# Side-chain replacements in an antibody Fv against a Granulicella AIG2-like protein

The binder covers a surface made of several strands, their neighbouring loops and a short stretch of helix, where arginines and lysines lie among hydrophobic and acidic side chains. This surface belongs to a gamma-glutamylcyclotransferase AIG2-like domain-containing protein from Granulicella.

Target sequence: MKEGLFVYGTLHPDHAPEEIKSVVRSMVPVGKGTVVGNVHDLGEYPALVLTGKRNQRVHGSVFSLPDDPNALKALDQYEEFQPDDPEKSLFVRSKRTVTLADGTRKRCWVYIYNQELPQAS

Starting Fv: VH: QVELVQSGAEVKKPGESLKISCKGSGYSFTGYVLGWVRQAPGKGLEWMGIIFPDESITRYSPSFQGQVTISADKSISTAYLQWSSLKASDTAMYYCARVLTPVSIGDFAYWGQGTLVTVSS VL: DIALTQPASVSGSPGQSITISCTGTSSDVEGINPISWYQQHPGKAPKLMIYEDNARPSGVSNRFSGSKSGNTASLTISGLQAEDEADYYCSSADDDELIVVFGGGTKLTVL

Here is the predicted structure of the unmutated complex.
């Protein structure tokens, strides 16, 4: 019954920020999967957005979160998710349907970009 | 304050066209899904469809596909519901509704006051 | 094809607890999709009471609680009050197919 986290950018244990390093190292791989949406490359980090095109899918990996009650809190701080003020958050944490490689579906936490996308130059 | 203000009640005859509106204010119009919900007199709520206003991407209920058009003009923060040829069975209350967070499609937290459409000979 | 079945009516007395059920038509699909609950008083727009199966929006009393087990979601109202008399709708959202469905509604009478 451990909650899943869908990761759609590169998480590397050697590069994890100190504040989430213990959480990242304690996550257990579940498998690869997809969610509906699109990823915009912002240079510094990828940004998943909801576009309404249901056959547009983002590829990523599912991890099981540790039993540590502060795991989501640390990830929220890192992603700048403000649970009490979602509209001001850089990313919003939401449960989404993930389709795993074997075709089964799982509800997982996903960090979704919540700011205006930069204009194409 | 998030507010959805709908156009006024309409009395129409079968065969006439109609376009009703829903103007959003107090939030970033393009950041949230808007839905249209029908309620025939004395009946339940029926989901008609949603629009992602930024690119005007729509998704219709199978029951309403091809029977109505959902659109938006993001320059004036307004969504529309349109019939090319009204039927008496289109007599109902029509609500527009905004989702709770930027990342949801069906948690309708903010509702317009409704537009009563009456179609009779 | 998703459909949500609710009882047509339920009743209770002030101070009692009641539960309204919402059952999907497919255990593999509806068991995953999140359920929302709406309250609607006569002549008024619906109000979101529960989302994501069991979460309450700001300003909704903790007398309202949601749960889901398998293919059935439940709205429980504790400490019934006269103002709870209304129509209640469940709704399912499929964020993979981008489809939303409402249940048929349940009329709650407080006797």
């Amino acid at each position: 019954m451990k909650e899943g986290l869908f990761v759609y950018g590169t998480l590397h244990p050697d590069h994890a920020p100190e504040e989430i390093k213990s959480v990242v190292r304690s996550m257990v791989p579940v498998g690869k999967g997809t969610v509906v949406g699109n990823v915009h490359d912002l240079g510094e980090y990828p940004a998943l957005v909801l576009t309404g095109k249901r056959n547009q899918r983002v590829h990523g990996s599912v991890f099981s979160l540790p039993d540590d009650p502060n795991a989501l809190k640390a990830l929220d701080q890192y992603e700048e998710f403000q649970p009490d003020d979602p509209e001001k958050s850089l990313f919003v944490r939401s449960k989404r349907t993930v389709t795993l490689a074997d075709g089964t579906r799982k509800r997982c936490w996903v960090y979704i970009y919540n700011q205006e996308l930069p204009q194409a130059s | 304050q998030v507010e959805l203000v709908q156009s006024g009640a309409e009395v129409k005859k079968p065969g006439e066209s109609l376009k009703i509106s829903c103007k959003g204010s107090g939030y970033s119009f393009t950041g949230y899904v808007l839905g249209w919900v029908r309620q025939a007199p004395g009946k339940g709520l029926e989901w008609m469809g949603i629009i992602f206003p930024d690119e005007s991407i729509t998704r219709y209920s199978p029951s309403f596909q091809g029977q109505v058009t959902i659109s938006a003009d993001k320059s004036i923060s307004t969504a529309y519901l349109q019939w090319s040829s009204l039927k008496a069975s289109d007599t109902a209350m029509y609500y527009c509704a905004r989702v709770l967070t930027p990342v949801s499609i069906g948690d309708f937290a903010y509702w317009g006051q409704g537009t009563l459409v009456t179609v009779s000979s | 094809d998703i459909a949500l079945t609710q009882p047509a009516s339920v009743s209770g007395s002030p101070g009692q607890s009641i539960t309204i059920s919402c059952t999907g038509t497919s255990s593999d699909v509806e068991g995953i999709n999140p359920i929302s609950w709406y309250q609607q008083h006569p002549g008024k727009a619906p109000k979101l009471m529960i989302y994501e199966d069991n979460a309450r929006p700001s300003g909704v009393s903790n007398r309202f609680s949601g749960s889901k087990s398998g293919n059935t979601a439940s709205l429980t109202i504790s400490g019934l009050q006269a103002e709870d008399e209304a129509d209640y709708y469940c709704s399912s959202a499929d964020d993979d197919e981008l489809i939303v469905v409402f249940g048929g509604g349940t009329k709650l009478t407080v006797l």

All structures and outcomes here are computed predictions, untested by experiment. Binder residues carry the prefix H: (heavy chain) or L: (light chain), target residues carry none, and numbering is sequential along each chain. Each variant is compared with the baseline, the best design up to that point.

## L:D95Q

Once L:D95Q is made, the binder is predicted to grip the target more loosely than the starting design does. The CDR-L3 aspartate forms salt bridges with R96 and R107 and hydrogen bonds to T97. Glutamine touches only R96, so the lost charge pairing and T97 bonds may explain the decline. The aspartate stays.

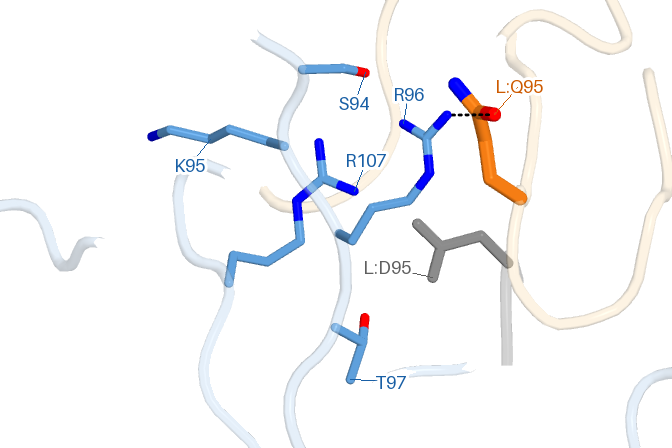
L:D95Q near R96, T97 and R107, with the old side chain in gray, the new one in orange and target residues in blue. These views use one predicted model apiece and draw its polar contacts as dashes; only those that persist from model to model count as bonds in the text.

## L:D96E

The predicted consequence of L:D96E is stronger binding. Both acids pair with R57 and rest against T97, so local contacts do not explain the gain. It may arise elsewhere, since H:R98 and H:L100 now engage E87 and H:R59 bonds to the G52 backbone. This variant becomes the baseline.

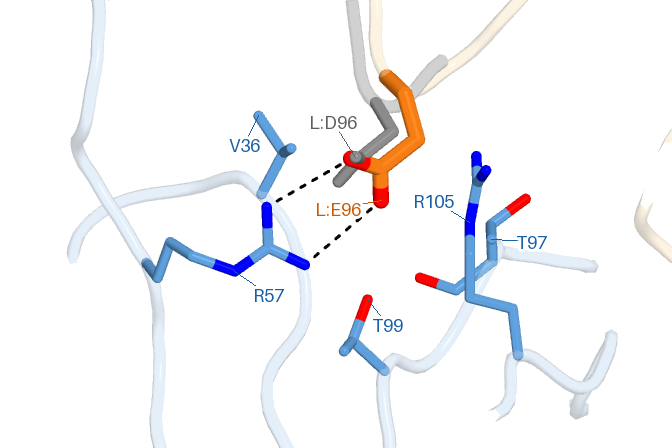
L:D96E beside R57, T97 and R105.

## H:F52W

With H:F52W, modelled binding suffers. The CDR-H2 phenylalanine lies against L50, T51 and G52. Tryptophan loses L50, and the bond from H:R59 to G52 also disappears, suggesting that the larger ring fits this loop less well. Phenylalanine is retained.

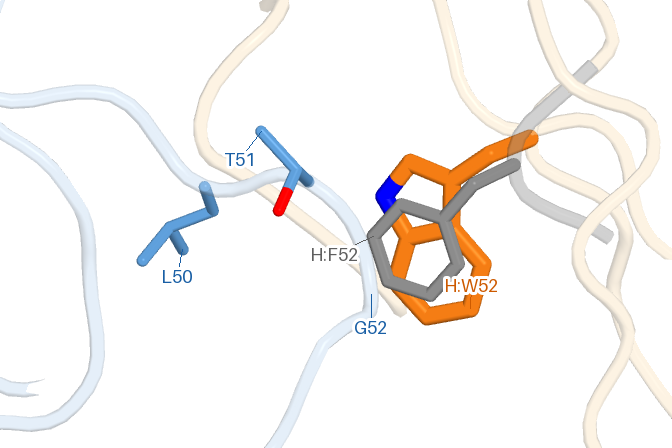
H:F52W beside L50, T51 and G52.

## H:S28N/L:D95H/L:E96L

The H:S28N/L:D95H/L:E96L variant is a stronger predicted binder than the baseline. H:N28 hydrogen-bonds to and lies against E116, which serine only grazes. L:H95 remains against R96 but gives up the aspartate's bonds to T97. L:L96 trades the R57 salt bridge for packing against R105, while still touching T97. No single replacement can take the credit, and all three are carried forward.

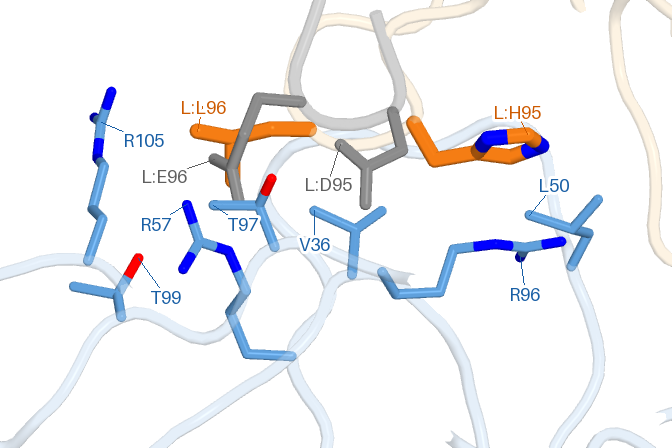
L:E96L and L:D95H among R57, R96, T97 and R105.

## H:N28S

Predicted binding after the reversion H:N28S appears unchanged. Serine now keeps the hydrogen bond to E116 and loses only the packing, which suggests that the extra bulk of asparagine adds little. The baseline keeps H:N28.

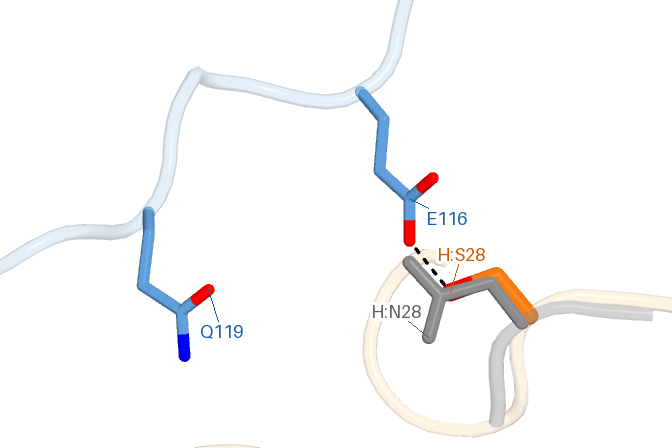
H:N28S near E116 and Q119.

## L:L96E

L:L96E is expected to leave the binder holding the target about as tightly. Glutamate recovers the R57 salt bridge and releases R105, apparently an even trade. The two neutral reversions point to L:H95 as a source of the earlier gain, although that replacement is not tested alone. L:L96 remains.

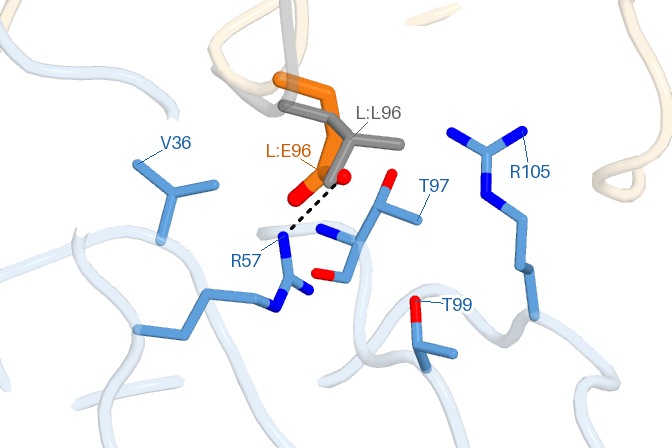
L:L96E with R57, T97 and R105.

## H:V103L/L:G31E/L:E52Y

Once H:V103L/L:G31E/L:E52Y is introduced, the modelled grip loosens. H:L103 keeps I112 and the backbone bond to R96, but shifts from V92 and N114 to L48 and V49. L:Y52 touches V92 and S94, losing the glutamate's contact with W109 and its hydrogen bonds to S94 and the K95 backbone. L:E31 adds a salt bridge to K95, which seemingly fails to offset the shifted packing or the lost bonds. None of the three is kept.

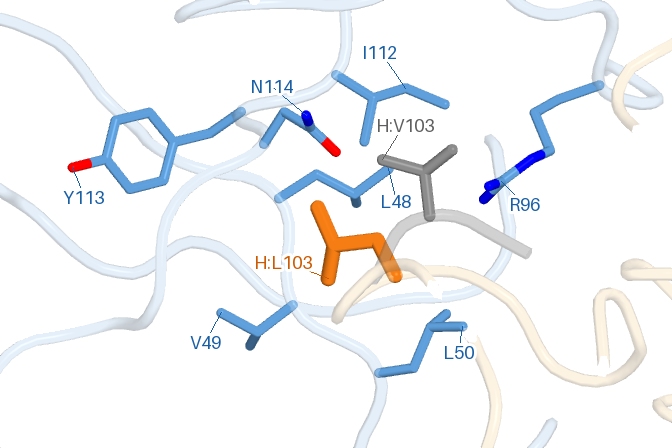
H:V103L among L48, V49, R96, I112 and N114.

## H:T101W/L:D28Y/L:V29Y

The computed consequence of H:T101W/L:D28Y/L:V29Y is greatly weakened binding. H:W101 touches P86 and V92, where threonine touches P86 and E87. In CDR-L1, L:Y28 exchanges a salt bridge with R105 for packing against T97 and R105, and L:Y29 loses the valine's hold on R105 and R107. Three large rings may be more than these loops can accommodate, though their separate effects are unknown. The baseline stands.

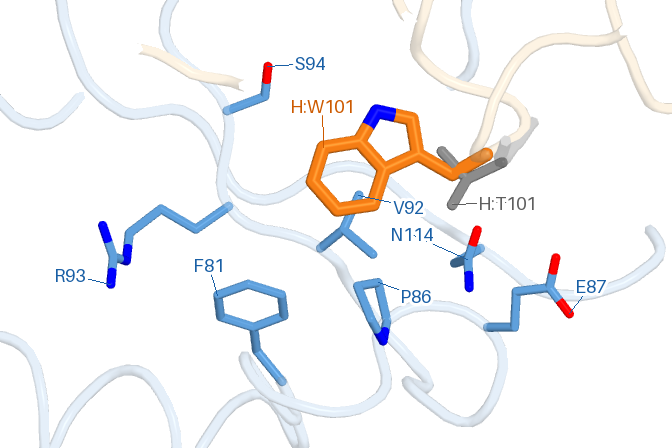
H:T101W near P86, E87 and V92.

## L:I32V

In the case of L:I32V, predicted binding declines. Both side chains only brush R107, so direct contacts offer no explanation. The loss of contacts from H:T101 to E87 and from H:V103 to N114 at most hints at an indirect effect. Isoleucine stays.

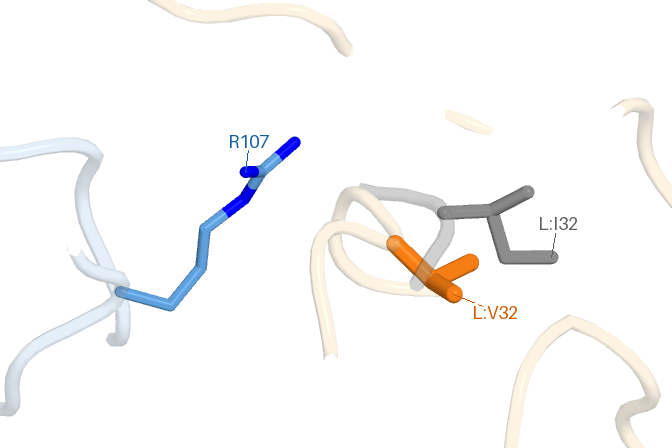
L:I32V beside R107.

## H:E55Q/H:I57E/L:D28Q

The H:E55Q/H:I57E/L:D28Q variant is much like the baseline in predicted binding. The salt bridge to K53 passes from H:E55 to H:E57, which also keeps the isoleucine's packing, while H:Q55 hydrogen-bonds to the same lysine. Moving the charge within CDR-H2 plausibly preserves the interaction. L:Q28 loses the R105 salt bridge with no evident net cost. The set is not adopted.

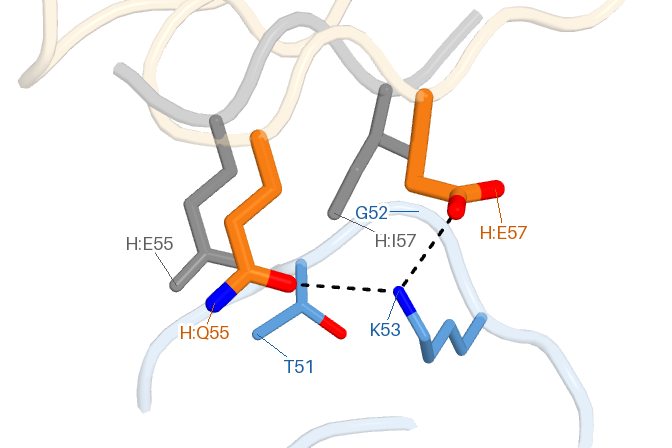
H:I57E and H:E55Q beside T51, G52 and K53.

## H:P102L

Binding after H:P102L is predicted to improve. Proline in CDR-H3 touches only N114, whereas leucine also reaches Q115 and makes a backbone hydrogen bond to N114. Replacing proline frees a backbone amide and relaxes the loop's geometry, which may help alongside the longer side chain. This variant becomes the baseline.

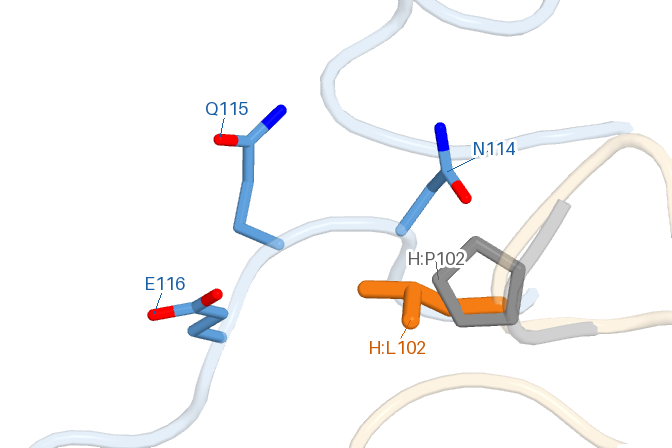
H:P102L beside N114, Q115 and E116.

## H:L100I/H:T101V/L:E52P

H:L100I/H:T101V/L:E52P is expected to leave the target less tightly bound. H:I100 keeps P86 and E87, and H:V101 keeps P86 and V92 while adding N114. Proline in CDR-L2, however, loses the glutamate's contacts with S94, K95 and W109. Both variants that remove L:E52 fare worse, making it a likely cause, though neither isolates it. The replacements are dropped.

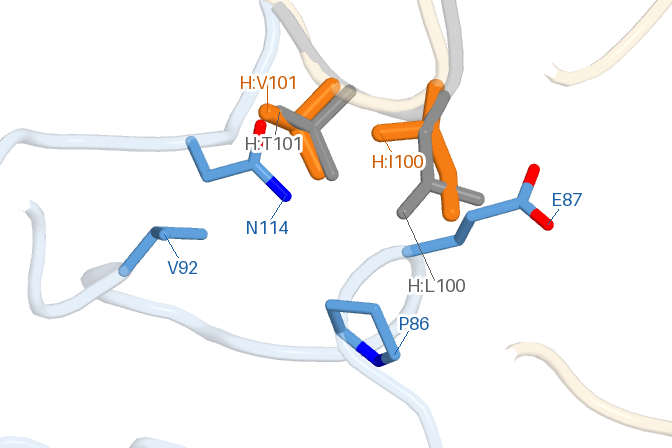
H:T101V and H:L100I near P86, E87, V92 and N114.

## H:L102I/H:S104T/H:Y110T

With H:L102I/H:S104T/H:Y110T in place, the predicted grip is about as tight as the baseline's. H:I102 still lies against N114 and Q115 but lacks the backbone bond, so packing may matter more at this position. H:T104, like serine, scarcely reaches the target. H:T110 loses the tyrosine's contacts with E87, perhaps offset by H:T101 regaining that residue. The baseline is retained.

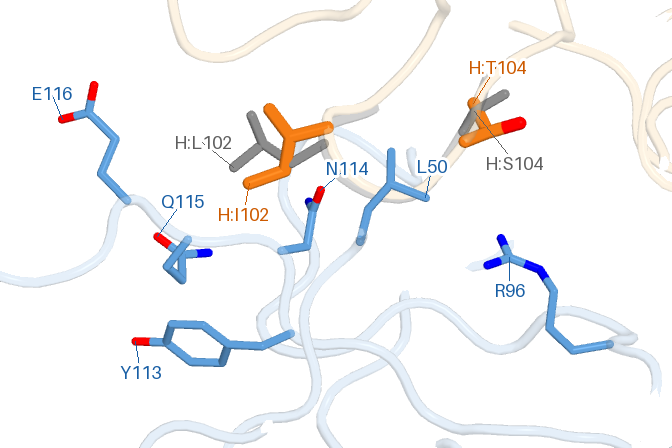
H:L102I and H:S104T with L50, R96, N114 and Q115.

## L:L96V

The modelled result of L:L96V is preserved binding. The shorter valine keeps T97 but no longer reaches R105, suggesting that this arginine contact is dispensable. Leucine stays.

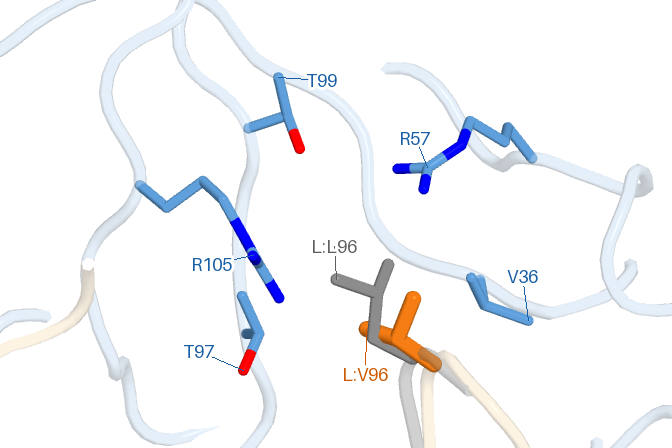
L:L96V near T97 and R105.

## L:D28G

As for L:D28G, computed binding is essentially unaffected. Glycine cannot form the salt bridge to R105, and this single replacement suggests that the pair contributes little, as is common when water competes for charged groups. The aspartate is kept.

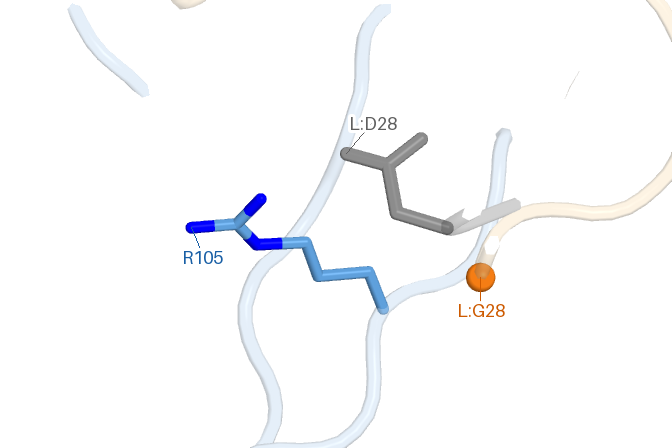
L:D28G beside R105.

## H:S28N/H:P102L/L:D95H/L:D96L

The best design overall carries these four replacements and is predicted to bind far better than the start, with a confidently modelled interface.

Final Fv: VH: QVELVQSGAEVKKPGESLKISCKGSGYNFTGYVLGWVRQAPGKGLEWMGIIFPDESITRYSPSFQGQVTISADKSISTAYLQWSSLKASDTAMYYCARVLTLVSIGDFAYWGQGTLVTVSS VL: DIALTQPASVSGSPGQSITISCTGTSSDVEGINPISWYQQHPGKAPKLMIYEDNARPSGVSNRFSGSKSGNTASLTISGLQAEDEADYYCSSADHLELIVVFGGGTKLTVL

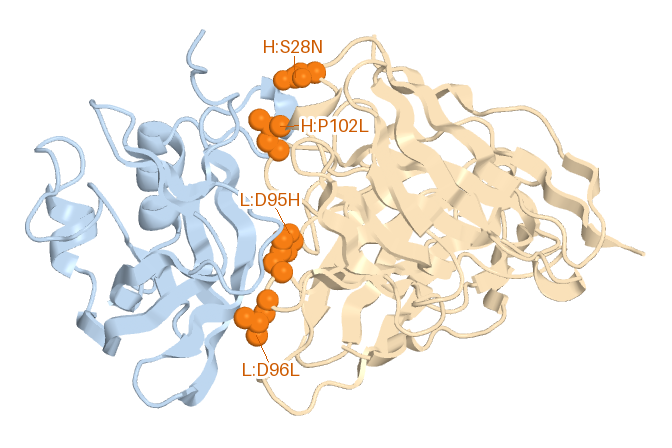
The final complex, with the target in pale blue, the binder in pale orange and side chains that differ from the start as orange spheres.

The predictions favor a CDR-H3 with medium-sized, mostly aliphatic side chains: H:L100 and H:T101 over P86, leucine or perhaps isoleucine at H:102 against N114 and Q115, and H:V103 against V92 and I112. Around this loop, they favor phenylalanine at H:52 on L50 to G52, histidine at L:95 against R96, and a hydrogen-bonding glutamate at L:52 beside S94 and K95. Several of these preferences rest on combined replacements.

Although the surface is rich in basic residues, not every salt bridge appears necessary. L:28 tolerates glycine, the acid facing K53 can apparently sit at H:55 or H:57, and L:96 accepts glutamate, leucine or valine, with aspartate less favored.

The predictions argue against tryptophan at H:52, proline at H:102, glutamine at L:95, valine at L:32 and combinations that remove L:E52. They argue most strongly against placing large aromatic residues together at H:101, L:28 and L:29.